# Mutating a nanobody against a cyanobacterial YlxR domain

Target, a YlxR domain-containing protein from Cyanobacteriota: MEPNFRRCVSCRQAAPKVEFWRIVRVYPSQQVQLDQGMGRSAYLCRQTACLEAAKKKNRLGRSLKAPVPEHIYITLWQRLATS

Starting nanobody: DVQLVESGGGLVQPGGSLRLSCAASGFTFSLFMVGWFRQAPGKEREFIGGISSAGDFPYYAVSVKGRFTISRDNSKNTLYLQMNSLRPEDTAVYYCAAVGVPLTETIRAEPYWGQGTLVTVSS

The site is mostly helical. Target T48, E52, K55 and K56 form a polar side, while Y73, I74, W77, L80 and A81 form a largely hydrophobic one. The nanobody meets them with its three binding loops, CDR1 to CDR3, and its framework residues F37 and F47. Numbering runs sequentially along each chain and follows no antibody scheme.

Every structure and binding outcome here comes from computational prediction, with nothing measured. Each round mutates the working design, the best so far, and is judged against it.

## Round 1: S52P

Q: Binder S52, in CDR2, rests against target E52. What's the likely effect of S52P?

A: Likely a large loss in binding, so serine stays. No reliable complex is predicted. Proline restricts the backbone and removes its amide hydrogen, which may distort the loop where neighbouring binder S53 hydrogen-bonds to target E52.

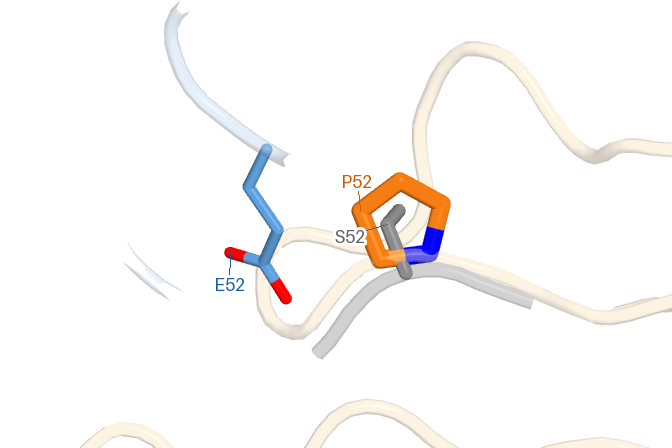
S52P beside target E52, with the old side chain in gray, the new one in orange and the target in blue. The close-ups each come from a single predicted structure, whose polar contacts are dashed; the description keeps to bonds found in a majority of the models.

## Round 2: M33I

Q: Binder M33, in CDR1, lies against target T48, E52 and W77. Is binding preserved in the M33I variant?

A: No, predicted binding is sharply reduced, and methionine stays. The variant has no dependable placement on the target. Isoleucine is also hydrophobic, but it branches near the backbone and probably cannot follow methionine's flexible path.

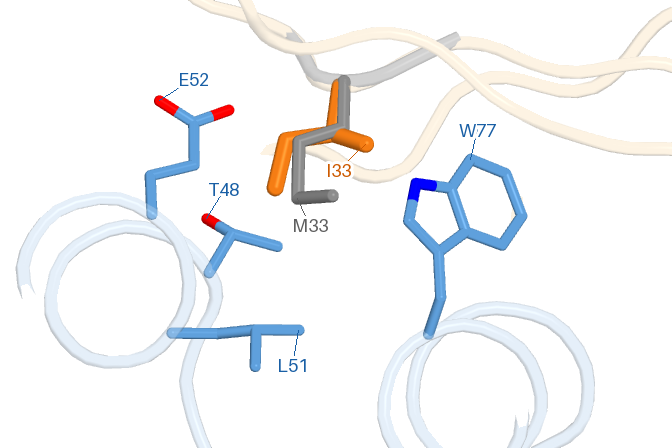
M33I, overlaid on the earlier pose, with target T48, L51, E52 and W77.

## Round 3: M33Y

Q: An aromatic ring now replaces the same methionine between target T48, E52 and W77. Verdict on M33Y?

A: Predicted to be strongly detrimental, and dropped. The modelled complex is too uncertain to read contacts from. Tyrosine can pack well with tryptophan in general, but its rigid ring may not fit this space.

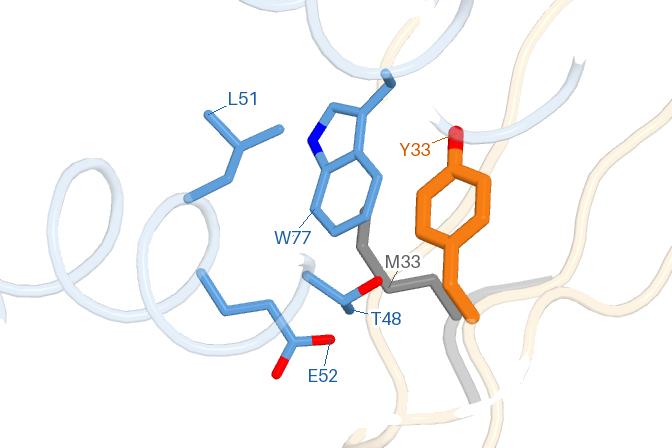
M33Y with target T48, L51, E52 and W77.

## Round 4: M33W + G100T

Q: Binder M33 touches target T48, E52 and W77, and binder G100, in CDR3, makes a backbone hydrogen bond to that same T48. What's the likely effect of M33W + G100T?

A: Likely a large loss, and neither mutation is kept. No convincing binding geometry emerges. Tryptophan may be too bulky, or threonine may constrain CDR3, but the pair does not separate these causes.

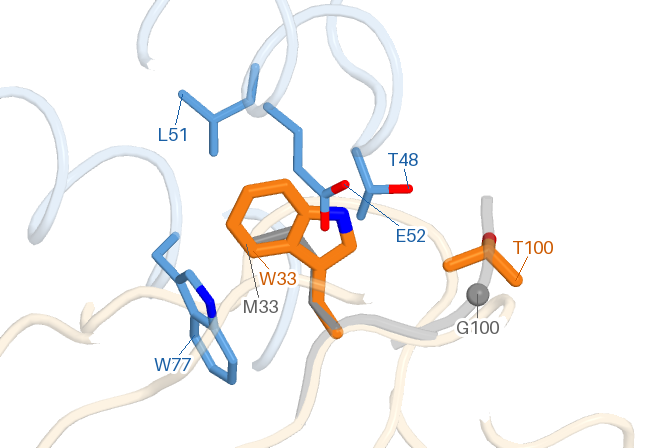
M33W + G100T, overlaid on the earlier pose, with target T48, L51, E52 and W77.

## Round 5: G50E + P102A

Q: Binder G50, in CDR2, only grazes target W77, while binder P102, in CDR3, leans on target Q47. Is binding preserved with G50E + P102A?

A: Yes, predicted binding is essentially preserved, but without a gain the working design stands. The nanobody sits differently: its E50 meets target P69, E70 and H71, hydrogen-bonding to the backbone of the last two, and its A102 has no lasting contact. A similar outcome therefore does not show that glutamate fits the original arrangement.

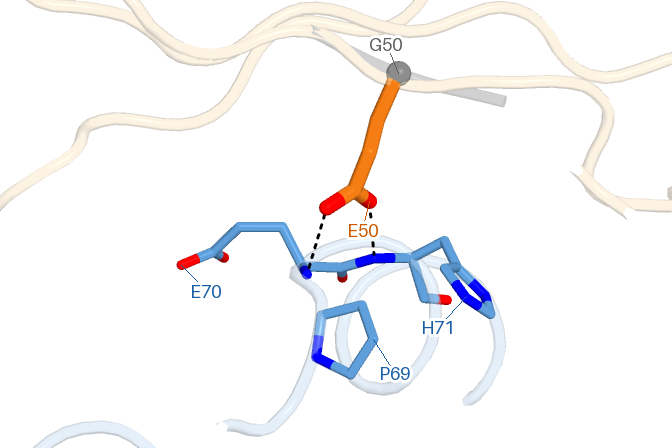
G50E with target P69, E70 and H71, the old binder overlaid on the new pose.

## Round 6: G100L

Q: Binder G100 has no side chain and bonds to target T48 through its backbone. Verdict on G100L?

A: Strongly detrimental in the prediction, so glycine stays. The nanobody cannot be placed with confidence. CDR3 may need glycine's backbone freedom, or may lack room for leucine.

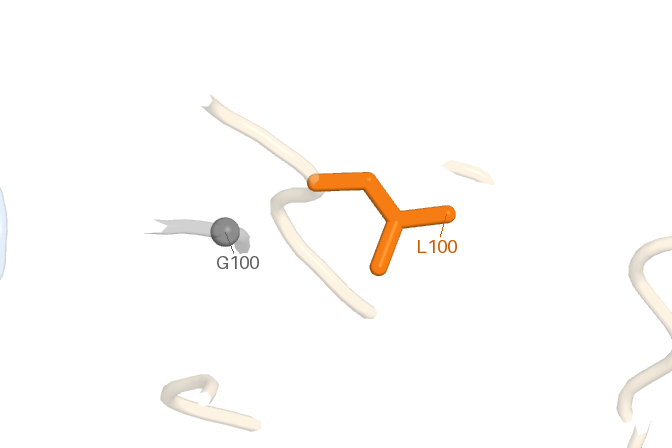
G100L, with no target residue near enough to be drawn.

## Round 7: F57V

Q: Binder F57, in CDR2, lies against target K55 and K56. What's the likely effect of F57V?

A: Likely a large gain in binding, and F57V enters the working design. Valine touches the same lysines, but its neighbours do more. Binder D56 now packs against target K56, and binder P58 and Y60 gain backbone hydrogen bonds to target K55 and E70, respectively. In CDR3, G100 and V101 lose their backbone bonds to target T48, and V101 leaves target A49. The smaller side chain plausibly lets CDR2 settle closer, outweighing those losses.

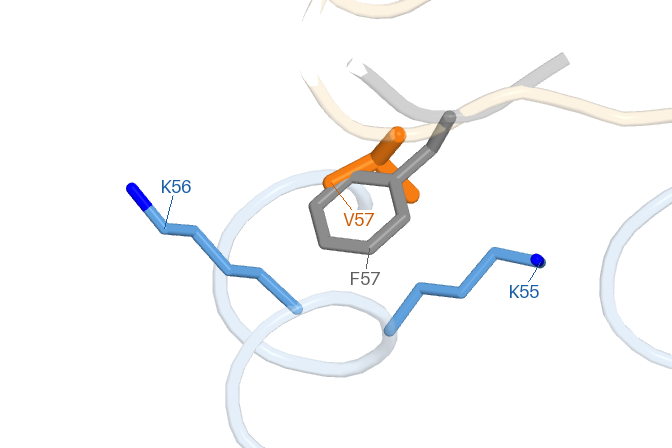
F57V with target K55 and K56.

## Round 8: G100L

Q: With V57 in place, binder G100 only brushes target T48. Is binding preserved with G100L in this background?

A: No, it is predicted to fall steeply, and glycine stays. Binder L100 makes a backbone hydrogen bond to target T48, and binder V101 gains packing against target T48 and A49, but binder M33 loses target L51. Leucine may shift CDR3 at the expense of the fit elsewhere. Added contacts need not mean a better design.

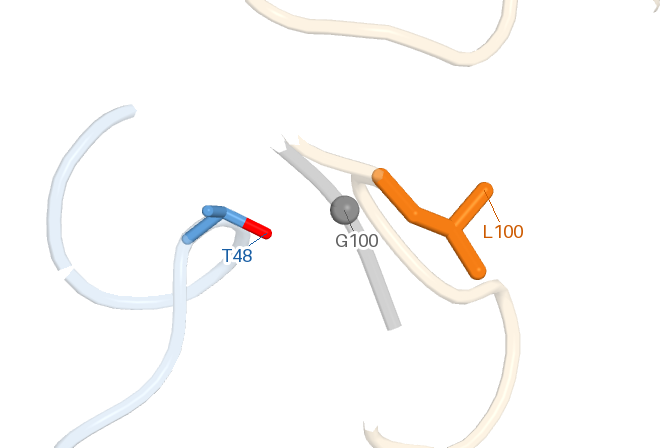
G100L with target T48.

## Round 9: M33A

Q: Binder M33 now touches target T48, L51, E52 and W77. Verdict on M33A?

A: Predicted to be strongly detrimental, and dropped. No trustworthy complex appears, perhaps because alanine leaves a cavity. Since small, branched and aromatic replacements all fare poorly, the position seems to need both reach and flexibility.

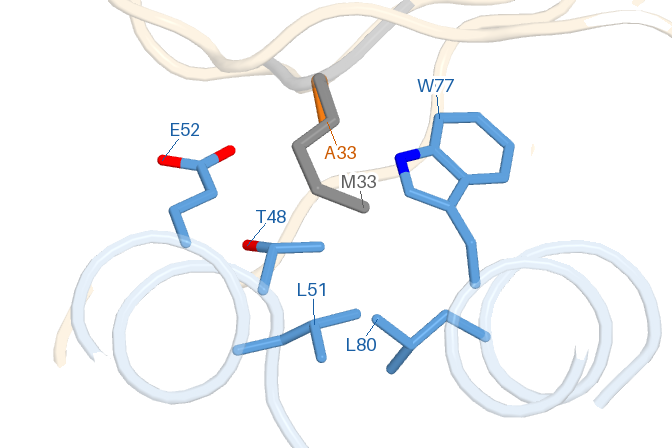
M33A with target T48, L51, E52, W77 and L80.

## Round 10: S53Y + Y59K

Q: In CDR2, binder S53 hydrogen-bonds to target E52 through backbone and side chain, and binder Y59 rests on target K55, Y73 and W77. What's the likely effect of S53Y + Y59K?

A: Likely a large loss, so both are discarded. The predicted placement is unreliable. Tyrosine probably cannot reproduce serine's short hydrogen bond, and lysine trades an aromatic ring for a positive charge near target K55. Either or both could be responsible.

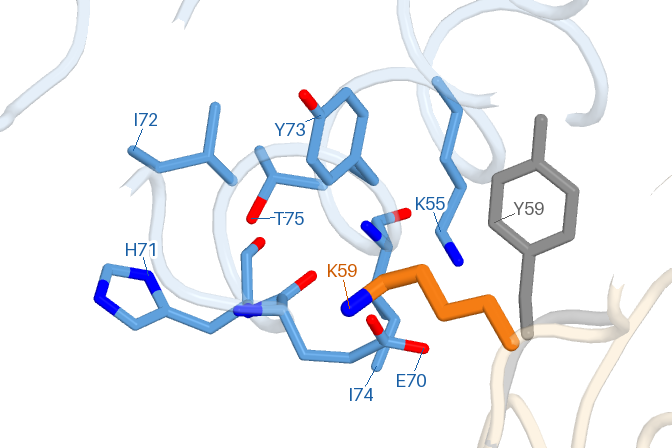
Y59K, overlaid on the earlier pose, with target K55 and E70 through T75.

## Round 11: P111V

Q: Binder P111, in CDR3, sits against target A81. Is binding preserved in the P111V variant?

A: Preserved and improved, by prediction, so P111V joins the working design. Valine touches the same alanine, and the contacts do not explain the gain. A less constrained backbone is one possibility.

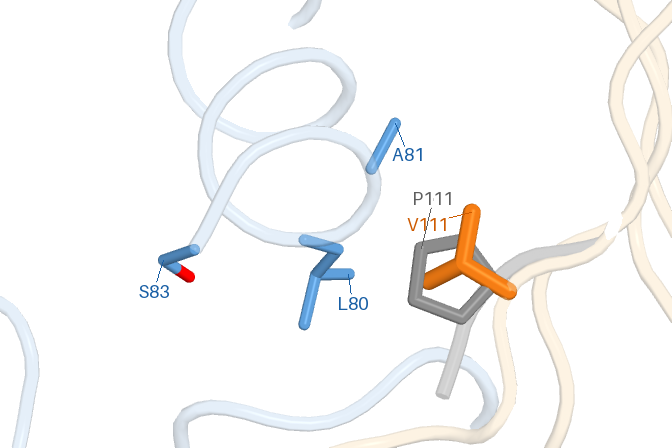
P111V with target L80, A81 and S83.

## Round 12: P58T + A109R

Q: Binder P58, in CDR2, makes a backbone hydrogen bond to target K55, while binder A109, in CDR3, has no consistent target contact. Verdict on P58T + A109R?

A: Predicted to be beneficial, and both are carried forward. T58 keeps the backbone bond. R109 packs against target L80 and hydrogen-bonds to its backbone and to target S83, while binder M33 loses touch with target E52. Arginine suits the exposed carbonyls at a helix's end, which may explain the gain, although neither mutation is tested alone.

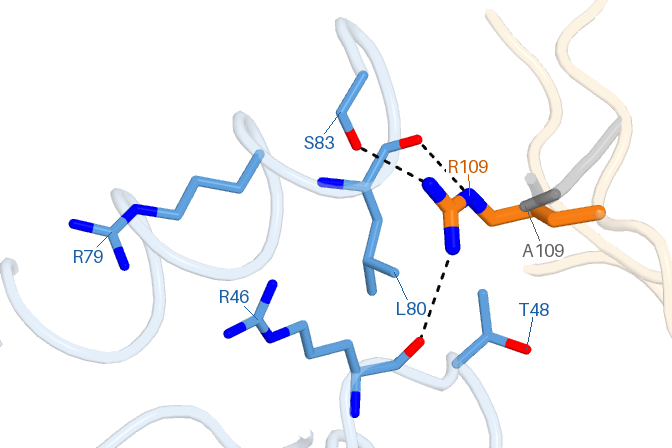
A109R with target R46, T48, R79, L80 and S83.

## Round 13: L103R + T106G

Q: Binder L103 and T106, both in CDR3, make no regular contact with the target. What's the likely effect of L103R + T106G?

A: Likely no real change, and the working design stands. Neither new residue engages the target steadily, which probably explains why such different chemistry is tolerated.

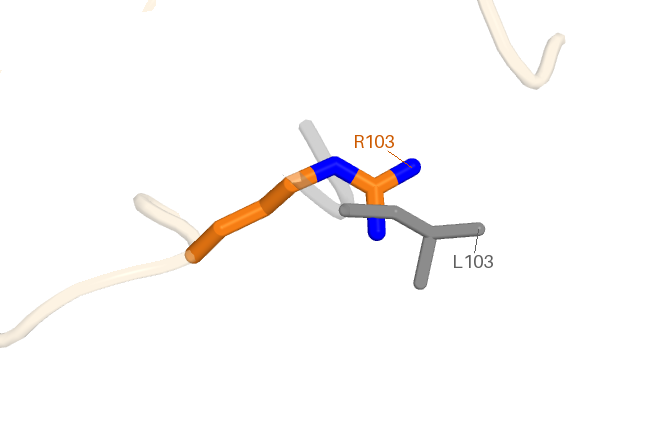
L103R, the old binder overlaid on the new pose, with no target residue near enough to be drawn.

## Round 14: Y59L

Q: Binder Y59 lies against target K55, Y73 and W77. Is binding preserved in the Y59L variant?

A: No, predicted binding is reduced, and tyrosine stays. Leucine touches the same residues plus target E70, but binder T58 and Y60 lose their backbone bonds to target K55 and E70. Binder M33 also exchanges target L80 for E52. The ring may hold this stretch of backbone in position for those bonds.

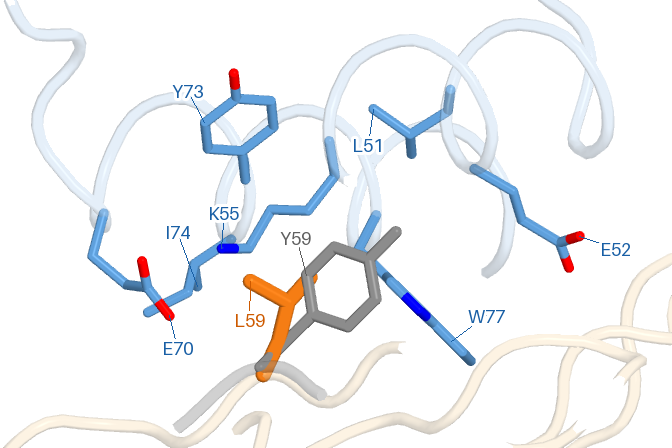
Y59L with target L51, E52, K55, E70, Y73, I74 and W77.

## Round 15: R109L

Q: Binder R109 packs against target L80 and hydrogen-bonds to its backbone and to target S83. Verdict on R109L?

A: Neutral in the prediction, so arginine stays. Leucine gives up the hydrogen bonds but touches target Q47 and L80. This tempers the reading of round 12: packing may serve as well as those bonds, or P58T may have contributed to that gain.

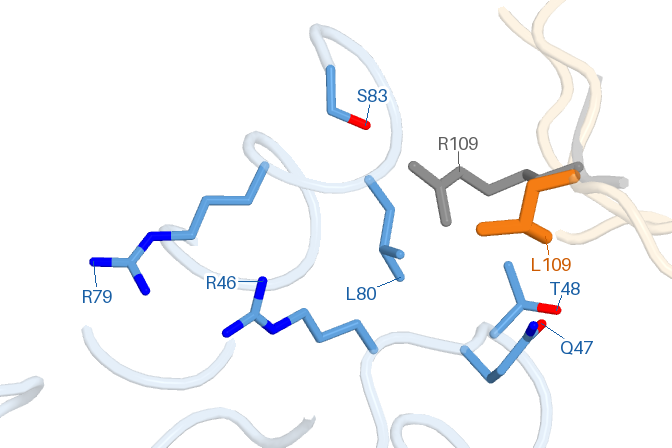
R109L with target R46, Q47, T48, R79, L80 and S83.

## Round 16: D56N

Q: Binder D56, in CDR2, lies against target K56 and forms a salt bridge with it. What's the likely effect of D56N?

A: Likely no real change, and aspartate stays. Asparagine keeps the packing without the salt bridge. The charge pair may add little because water competes for both partners.

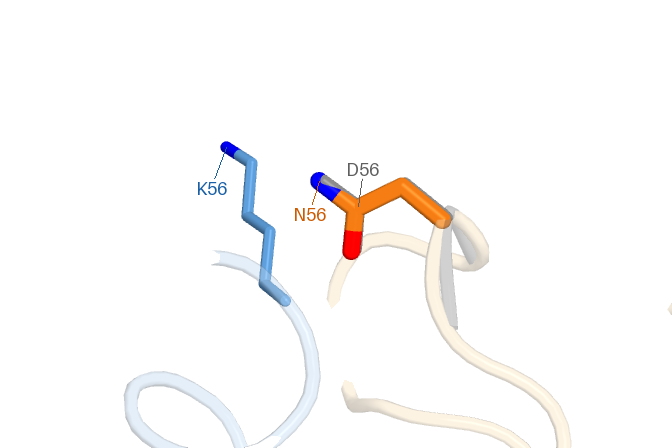
D56N with target K56.

## The resulting design and what this target wants

The best design carries F57V + P58T + A109R + P111V. Its modelled interface is confident, and it is predicted to bind far better than the start.

Final nanobody: DVQLVESGGGLVQPGGSLRLSCAASGFTFSLFMVGWFRQAPGKEREFIGGISSAGDVTYYAVSVKGRFTISRDNSKNTLYLQMNSLRPEDTAVYYCAAVGVPLTETIRREVYWGQGTLVTVSS

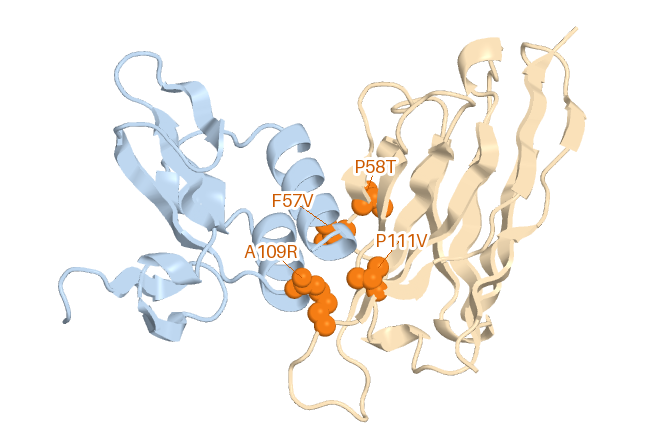
The whole final complex, with the target pale blue, the binder pale orange and side chains that differ from the start as orange spheres.

The predictions favor a hydrophobic centre around target W77, supplied by binder M33, F37, F47, Y59 and V99. Position 33 does best with slender, flexible methionine, and position 59 with tyrosine rather than leucine. The other three are not varied.

On the polar side, they favor binder serines 52 and 53 against target E52, and compact valine at 57 against target K55 and K56. Backbone bonds from binder 58 and 60 to target K55 and E70 accompany the better designs, whereas the charge at binder 56 appears optional.

In CDR3, they favor glycine at 100 and valine at 111, beside target A81. Arginine or leucine at 109 reaches target L80 with similar results, and binder 103 and 106 appear tolerant.

The binder changes to avoid, by these predictions, are proline at 52, small, branched or aromatic residues at 33, phenylalanine at 57, leucine at 59 or 100, and the S53Y + Y59K pair.